Side-chain swaps in a minibinder against a YlxR family protein

The target was a YlxR family protein from Actinomycetes.

Target sequence: MTARGRRRPGALDSDAVGVPGPQRTCVGCRVKASQATLLRVVAVDSLLVADPRRRLPGRGASVHPDPTCVDLADQRRAFPRALRLTGPLDATPVRQHLAQPPARAHPSDESRSTAP

Starting binder sequence: NMTPDEREGERRLRRLIRQGKAARTRRQHEEVLRRFLALIRFADAKGLEYTMIRAVLEYYKFKRRVAAQ

Folding the sequences together gives this model.
Amino acid sequence: MTARGRRRPGALDSDAVGVPGPQRTCVGCRVKASQATLLRVVAVDSLLVADPRRRLPGRGASVHPDPTCVDLADQRRAFPRALRLTGPLDATPVRQHLAQPPARAHPSDESRSTAP
Amino acid sequence: NMTPDEREGERRLRRLIRQGKAARTRRQHEEVLRRFLALIRFADAKGLEYTMIRAVLEYYKFKRRVAAQ
């Protein structure tokens, strides 16, 4: 019985490796990570849009929510391959998503957080 | 309470749904497709996730209707 549990030595990095839950491969850096730590990206026509809540229909690709991984995937044309599409895809929408600060950029100067 | 951007996105989406139902020619279909994608870009740039999801769903609904012709 071959040991399928042989772990790769992750001596260089203890990132995401071994995190429980569904595993996916980042199409940019090709490292496996928990699905919960990856951003789902879908194509709408030629547009690569971010789907952080996994609500959009269709086939998705997983990528670290990091401009470096998106750039790698774009340079390697990994998105068309992962999505089983032909033709060039426009990564501008997913890049814009990553460039936005978290929605809490204006957190505090409320005049109180009274919700009607 | 909708922000101005949310209101604009909603207005554009409603107009596009109507245009898609009225579209008959290939040229009209292509125009509607182009405008759906522009609306999706607008919603993305403004962080309007709800509008973007609706626009994508209506975009696919429109494409299915065209393909059934």

All structures and binding effects described here were predicted by computation, and none was measured in a laboratory.

The first mutant, R41K, exchanged one positive side chain for another in the binder's second helix. The starting design, which served as the parent, could not be placed on the target with confidence, so R41 had no assignable partners. The swap was predicted to destabilize the complex. The mutant's position was also uncertain, leaving no contacts to explain the result, and the parent was kept.

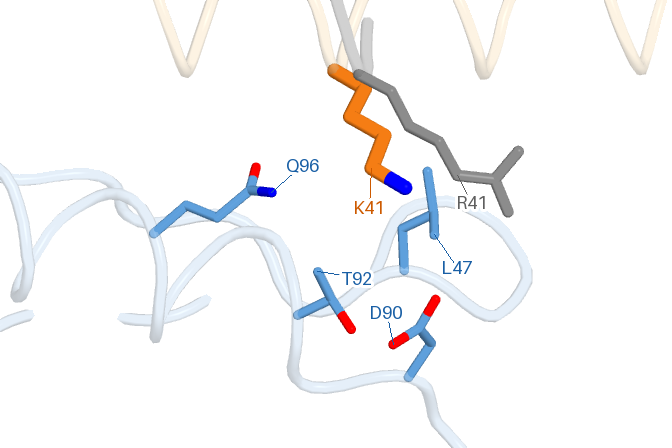
R41K near target L47, D90, T92 and Q96, with the old side chain in gray, the new one in orange and target residues in blue. In every panel, a dashed line is a polar contact in that particular model; only those that persist from model to model count as bonds in the text.

L37V + A45Y put a smaller, branched side chain at one site in the second helix and a large aromatic ring at another. Neither original residue had known partners. The pair was computed to be unfavorable and was dropped. No reliable binding arrangement emerged, and the effects of the two swaps could not be separated.

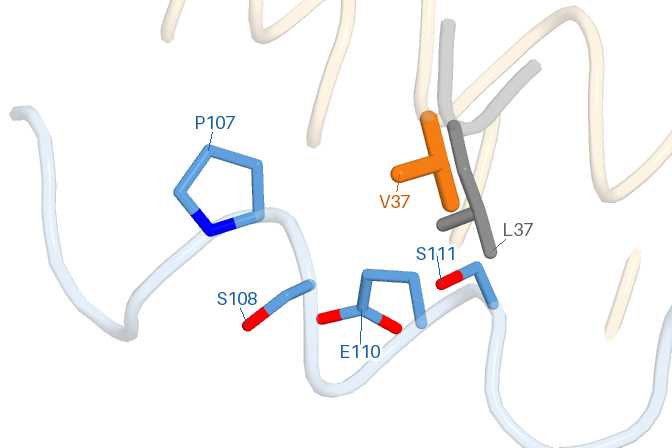
L37V, with the old binder superimposed on the new pose and target P107, S108, E110 and S111 drawn.

L37D changed the same leucine alone, replacing its nonpolar side chain with a short acidic one. This was predicted to destabilize the complex, and the parent stayed. The binder again had no clear position on the target. Aspartate is poorly suited to the middle of a helix, which may have contributed, but there were no dependable contacts to interpret.

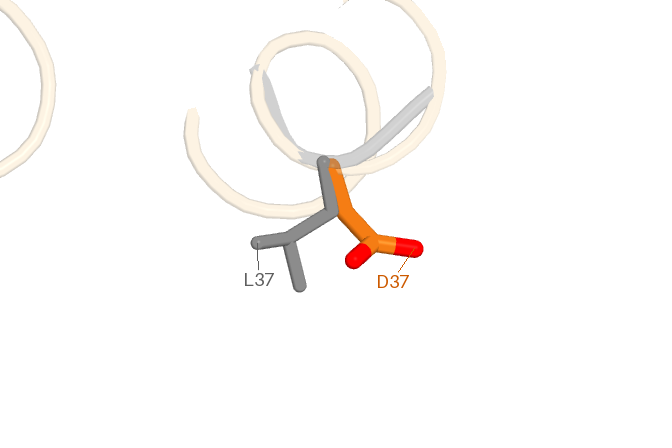
L37D, with the old binder superimposed on the new pose and no target residue near enough to draw.

In the third helix, Y59F removed the hydroxyl from a tyrosine whose partners were likewise undefined. The computed effect was unfavorable, so tyrosine was retained. Phenylalanine keeps the ring but gives up side-chain hydrogen bonding. With neither design reliably placed, it was unclear whether that difference mattered at the interface.

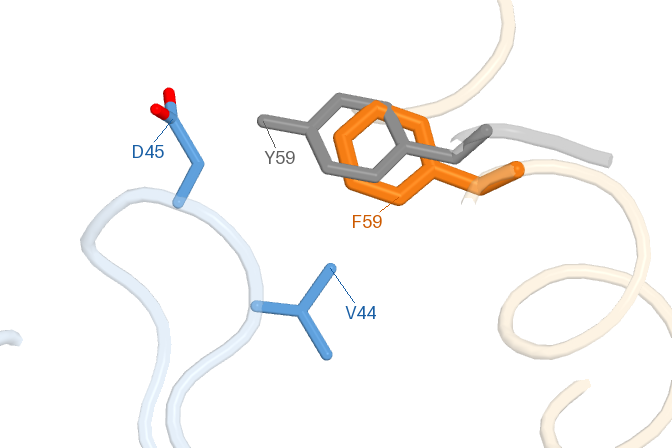
Y59F beside target V44 and D45.

L33R + I53V introduced a positive charge into the second helix and trimmed a nonpolar side chain in the third. No contacts could be assigned to L33 or I53 in the parent. Together the swaps were predicted to stabilize the complex greatly, and this mutant became the parent.

The binder now took up a well-defined position. Its R33 formed a salt bridge with target D45, while its V53 rested against R55 and L56 in a target loop. Arginine offered a long, polar side chain beside an acidic residue, and valine may have fitted the loop more easily than the larger isoleucine. Because the swaps came together, neither could be given the credit alone.

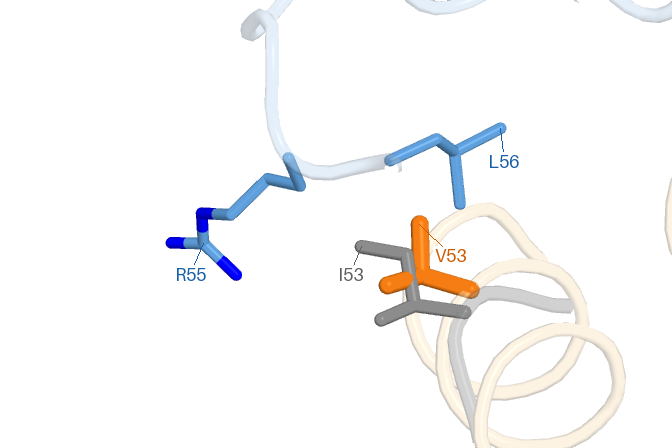
I53V beside target R55 and L56.

E49T + Y60L altered two residues of the third helix. In the new parent, E49 lay against target P52 and R53, while Y60 packed against target V44 and P57 and made a hydrogen bond to the backbone of target A43. The combination was computed to be strongly unfavorable and was discarded. The binder could no longer be placed reliably. Leucine has neither tyrosine's flat ring nor its hydroxyl, which offered a plausible cause, although shortening binder residue 49 could also have contributed.

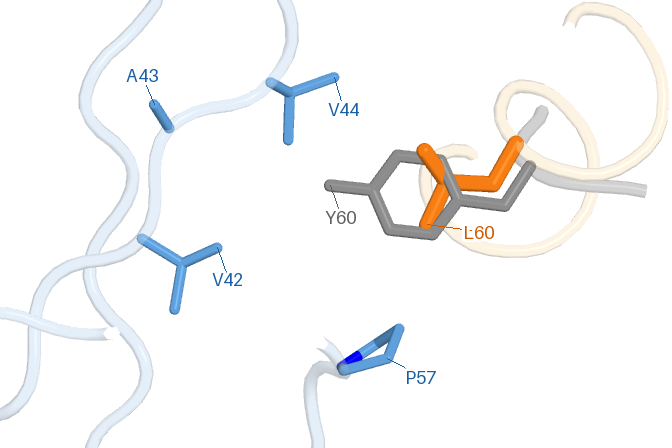
Y60L among target V42, A43, V44 and P57.

G47N + Y60I paired a different replacement of that tyrosine with a swap in the loop between the second and third helices, where G47 only grazed target Q100. A large destabilization of the complex was predicted, and the parent was kept. Binder N47 brushed target Q100 and P101. I60 still met target P57, but lacked the packing on target V44 and the hydrogen bond to target A43. Binder D44 also lost a backbone hydrogen bond with target Q100. Both mutants lacking Y60 had fared badly, suggesting an anchoring role, though each carried a second swap.

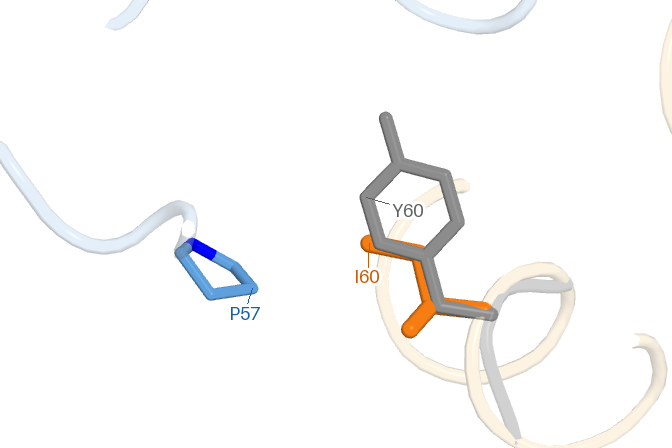
Y60I near target P57, with the old binder superimposed on the new pose.

The next mutant was L37R + K63H. In the parent, L37 on the second helix packed against target D45 and L47, and K63 on the third formed a salt bridge with the same D45. These swaps were predicted to destabilize the complex severely and were not retained. The mutant had no dependable placement. Arginine may have brought charge too near the nonpolar target L47, while histidine, shorter than lysine and mostly neutral, would be a poor salt-bridge partner. Either change, or both, could have been responsible.

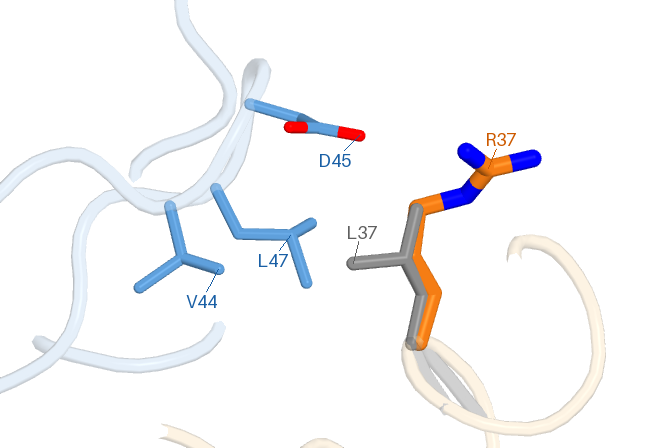
L37R near target V44, D45 and L47, with the mutant superimposed on the parent's pose.

G47A added a methyl group to the binder's loop glycine, which lay just within reach of target Q100. The predicted stability of the complex was essentially unchanged, and glycine stayed. A47 made the same glancing contact, and elsewhere binder E49 gained a salt bridge with target R53. The loop apparently had room for a small side chain, and the extra ion pair brought no evident net benefit.

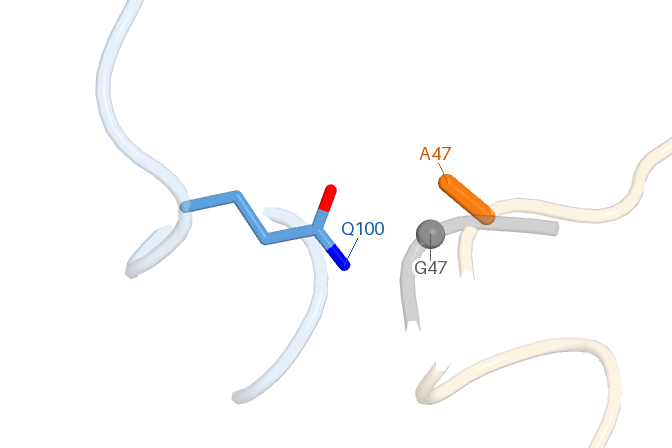
G47A beside target Q100.

L37A cut back to a methyl group the binder leucine that lay against target D45 and L47. This single swap was computed to be highly unfavorable, so leucine was kept. With alanine there, the binder lost its defined position on the target. The likely reason was that alanine could not reach far enough to cover L47, on a target strand. A need for a sizable nonpolar side chain also fitted the earlier mutants containing valine, aspartate or arginine at this site.

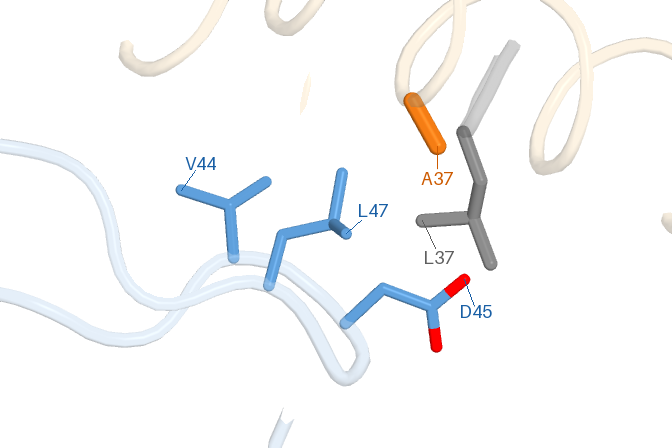
L37A near target V44, D45 and L47.

R33S placed a small polar residue in the second helix, where arginine had formed a salt bridge with target D45. It was predicted to destabilize the complex and was set aside. S33 made no persistent contact with the target. Serine removes the charge, but it is also much shorter than arginine and less inclined to form a helix, so the cost could not be assigned simply to the missing salt bridge.

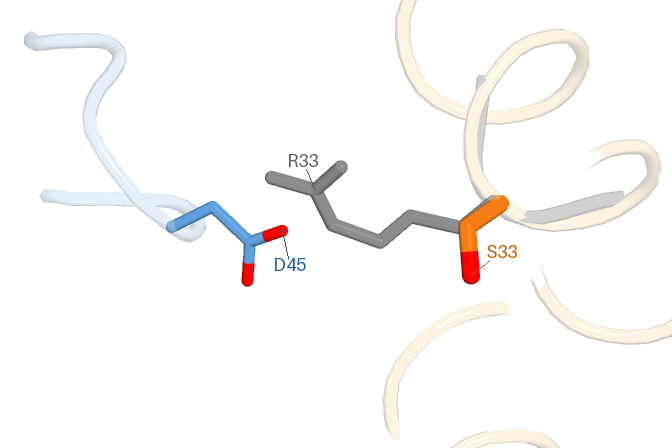
R33S near target D45.

Near the end of the second helix, A45N replaced an alanine that lightly touched target Q96 and Q100. The swap was computed to be unfavorable, and alanine remained. N45 kept only a faint contact with target Q100. So small a change in contacts explained little, though asparagine's weaker preference for helices may have played a part.

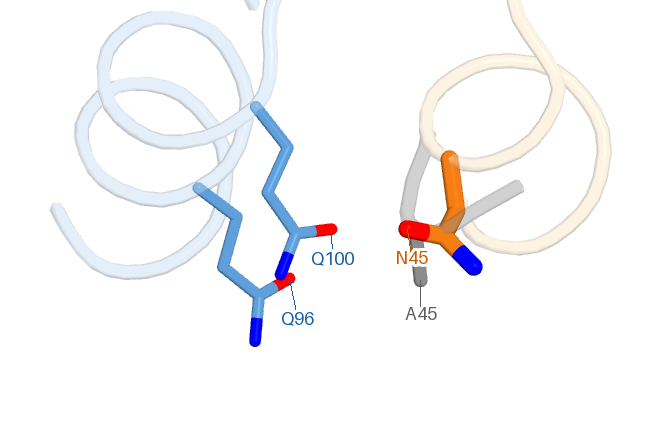
A45N beside target Q96 and Q100.

Y50E put an acidic side chain near the start of the third helix, in place of a tyrosine that had no lasting contact with the target. This swap was predicted to stabilize the complex and was carried into the new parent. E50 formed a salt bridge with target R55, and its neighbor E49 gained one with target R53. The benefit probably came from matching negative charge to an arginine-bearing target loop. Since the E49 pairing had also appeared in G47A without a gain, E50's own interaction was the likelier source.

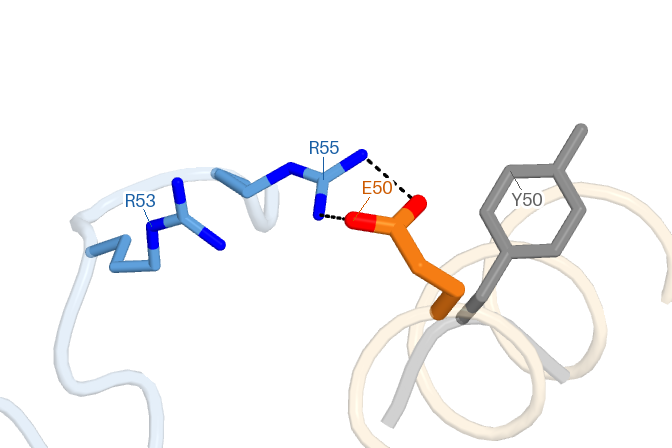
Y50E near target R53 and R55.

At the adjacent binder position, T51I exchanged a threonine with no steady target partner for a larger, nonpolar residue. The computed result was unfavorable, and the swap was dropped. I51 did not engage the target either, so the contacts gave no explanation. Any cost may have arisen within the binder itself.

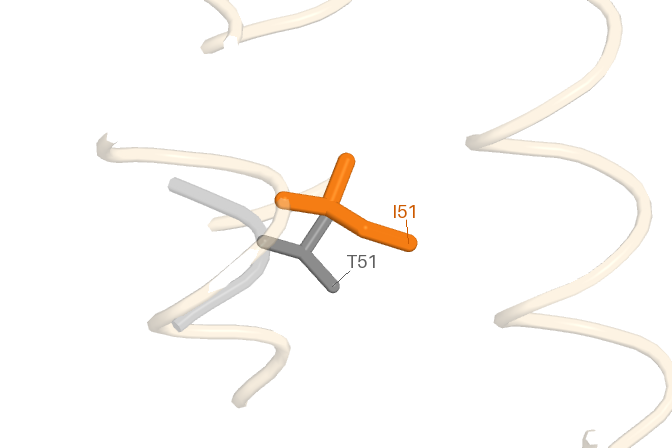
T51I, with no target residue near enough to draw.

R33H substituted an imidazole ring for the binder arginine paired with target D45. Histidine was predicted to destabilize the complex, leaving the parent in place. H33 scarcely reached D45, and that target residue also lost its hydrogen bond from binder Y59 and its salt bridge with binder K63. Like serine, histidine is shorter than arginine and a weaker helix former, so it may have supported this end of the interface less well.

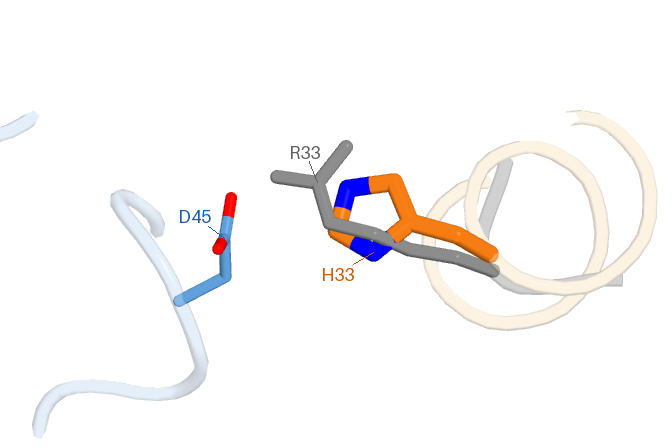
R33H near target D45.

D44V made a charged position late in the second helix nonpolar. The parent's aspartate rested against P93, in a target helix. The swap was computed to be favorable, and the mutant became the parent. Binder V44 kept the packing on P93 and made a backbone hydrogen bond with target Q100. Aspartate had supported such a bond in an earlier parent, so it was not peculiar to valine. More plausibly, valine's methyl groups suited the nonpolar proline ring better than a carboxylate did.

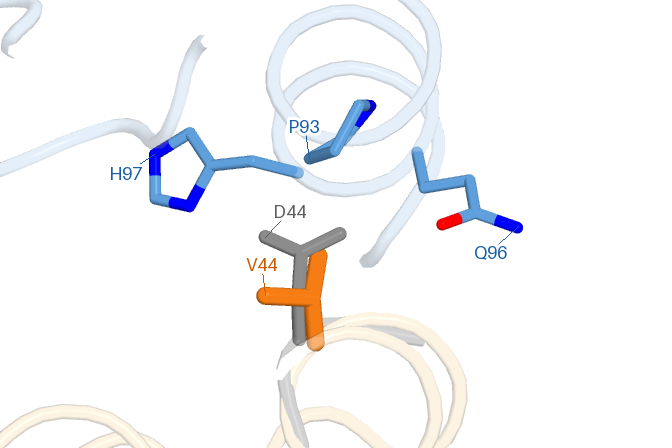
D44V beside target P93, Q96 and H97.

R33E reversed the charge of the binder residue that formed a salt bridge with target D45. The swap was computed to be roughly neutral, and the parent was retained. E33 sat close to the like-charged D45, binder Y59 lost its hydrogen bond and packing with that residue, and binder K63 lost its salt bridge. Meanwhile binder M52 gained packing against target V49, which may have offset those losses.

The contacts did not fully explain this tolerance, but a positive charge at binder position 33 was evidently dispensable in this parent. Glutamate and arginine are both flexible, polar and favorable to helices, which might distinguish them from serine and histidine. That inference remained tentative because the three replacements were made in different parents.

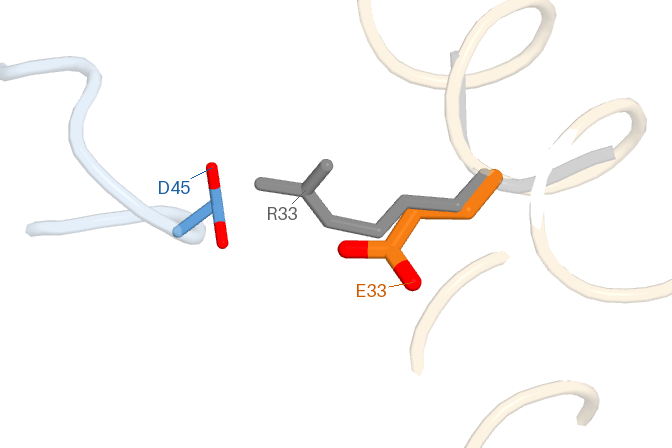
R33E near target D45.

The best design overall carried L33R + D44V + Y50E + I53V. Relative to the starting design, these swaps were predicted to stabilize the complex greatly, and the interface was modelled with confidence.

Final binder sequence: NMTPDEREGERRLRRLIRQGKAARTRRQHEEVRRRFLALIRFAVAKGLEETMVRAVLEYYKFKRRVAAQ

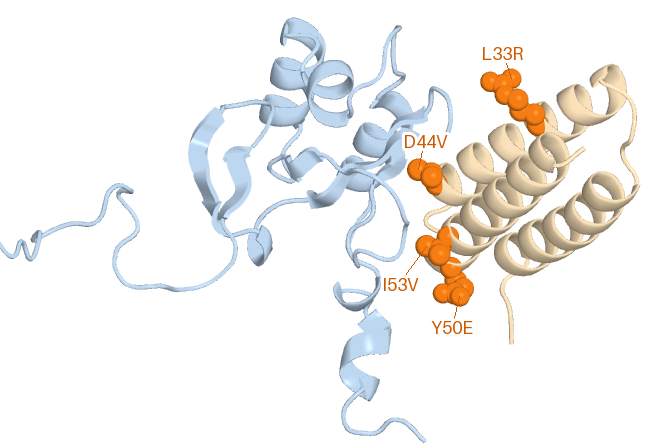
The whole final complex, with the target in pale blue, the binder in pale orange and side chains that differ from the start as orange spheres.

The predictions favored a binder that presented nonpolar side chains from its second and third helices, bordered by polar partners for the target's charged residues. The clearest preference was for leucine at binder position 37, against target D45 and L47. Tyrosine at 60 also appeared important, packing on target V44 and P57 and bonding to the backbone of target A43, although that evidence came from paired swaps. Binder M52, V53, V56 and L57 completed the nonpolar surface over target V44, L56 and P57, and valine at binder position 44 was preferred to aspartate beside target P93.

Around this surface, the predictions favored glutamate at binder position 50, facing target R55, and arginine at 41, which in the final model packed on target L47 and paired with target D90. Binder R33, Y59 and K63 surrounded target D45, though glutamate at 33 was tolerated despite disrupting those contacts. The changes to avoid were shrinking or charging binder residue 37, putting serine or histidine at 33 and, less certainly, replacing Y60 with an aliphatic residue. Lysine at 41, asparagine at 45, isoleucine at 51 and phenylalanine at 59 were also computed to be unfavorable in the binders where they were tried.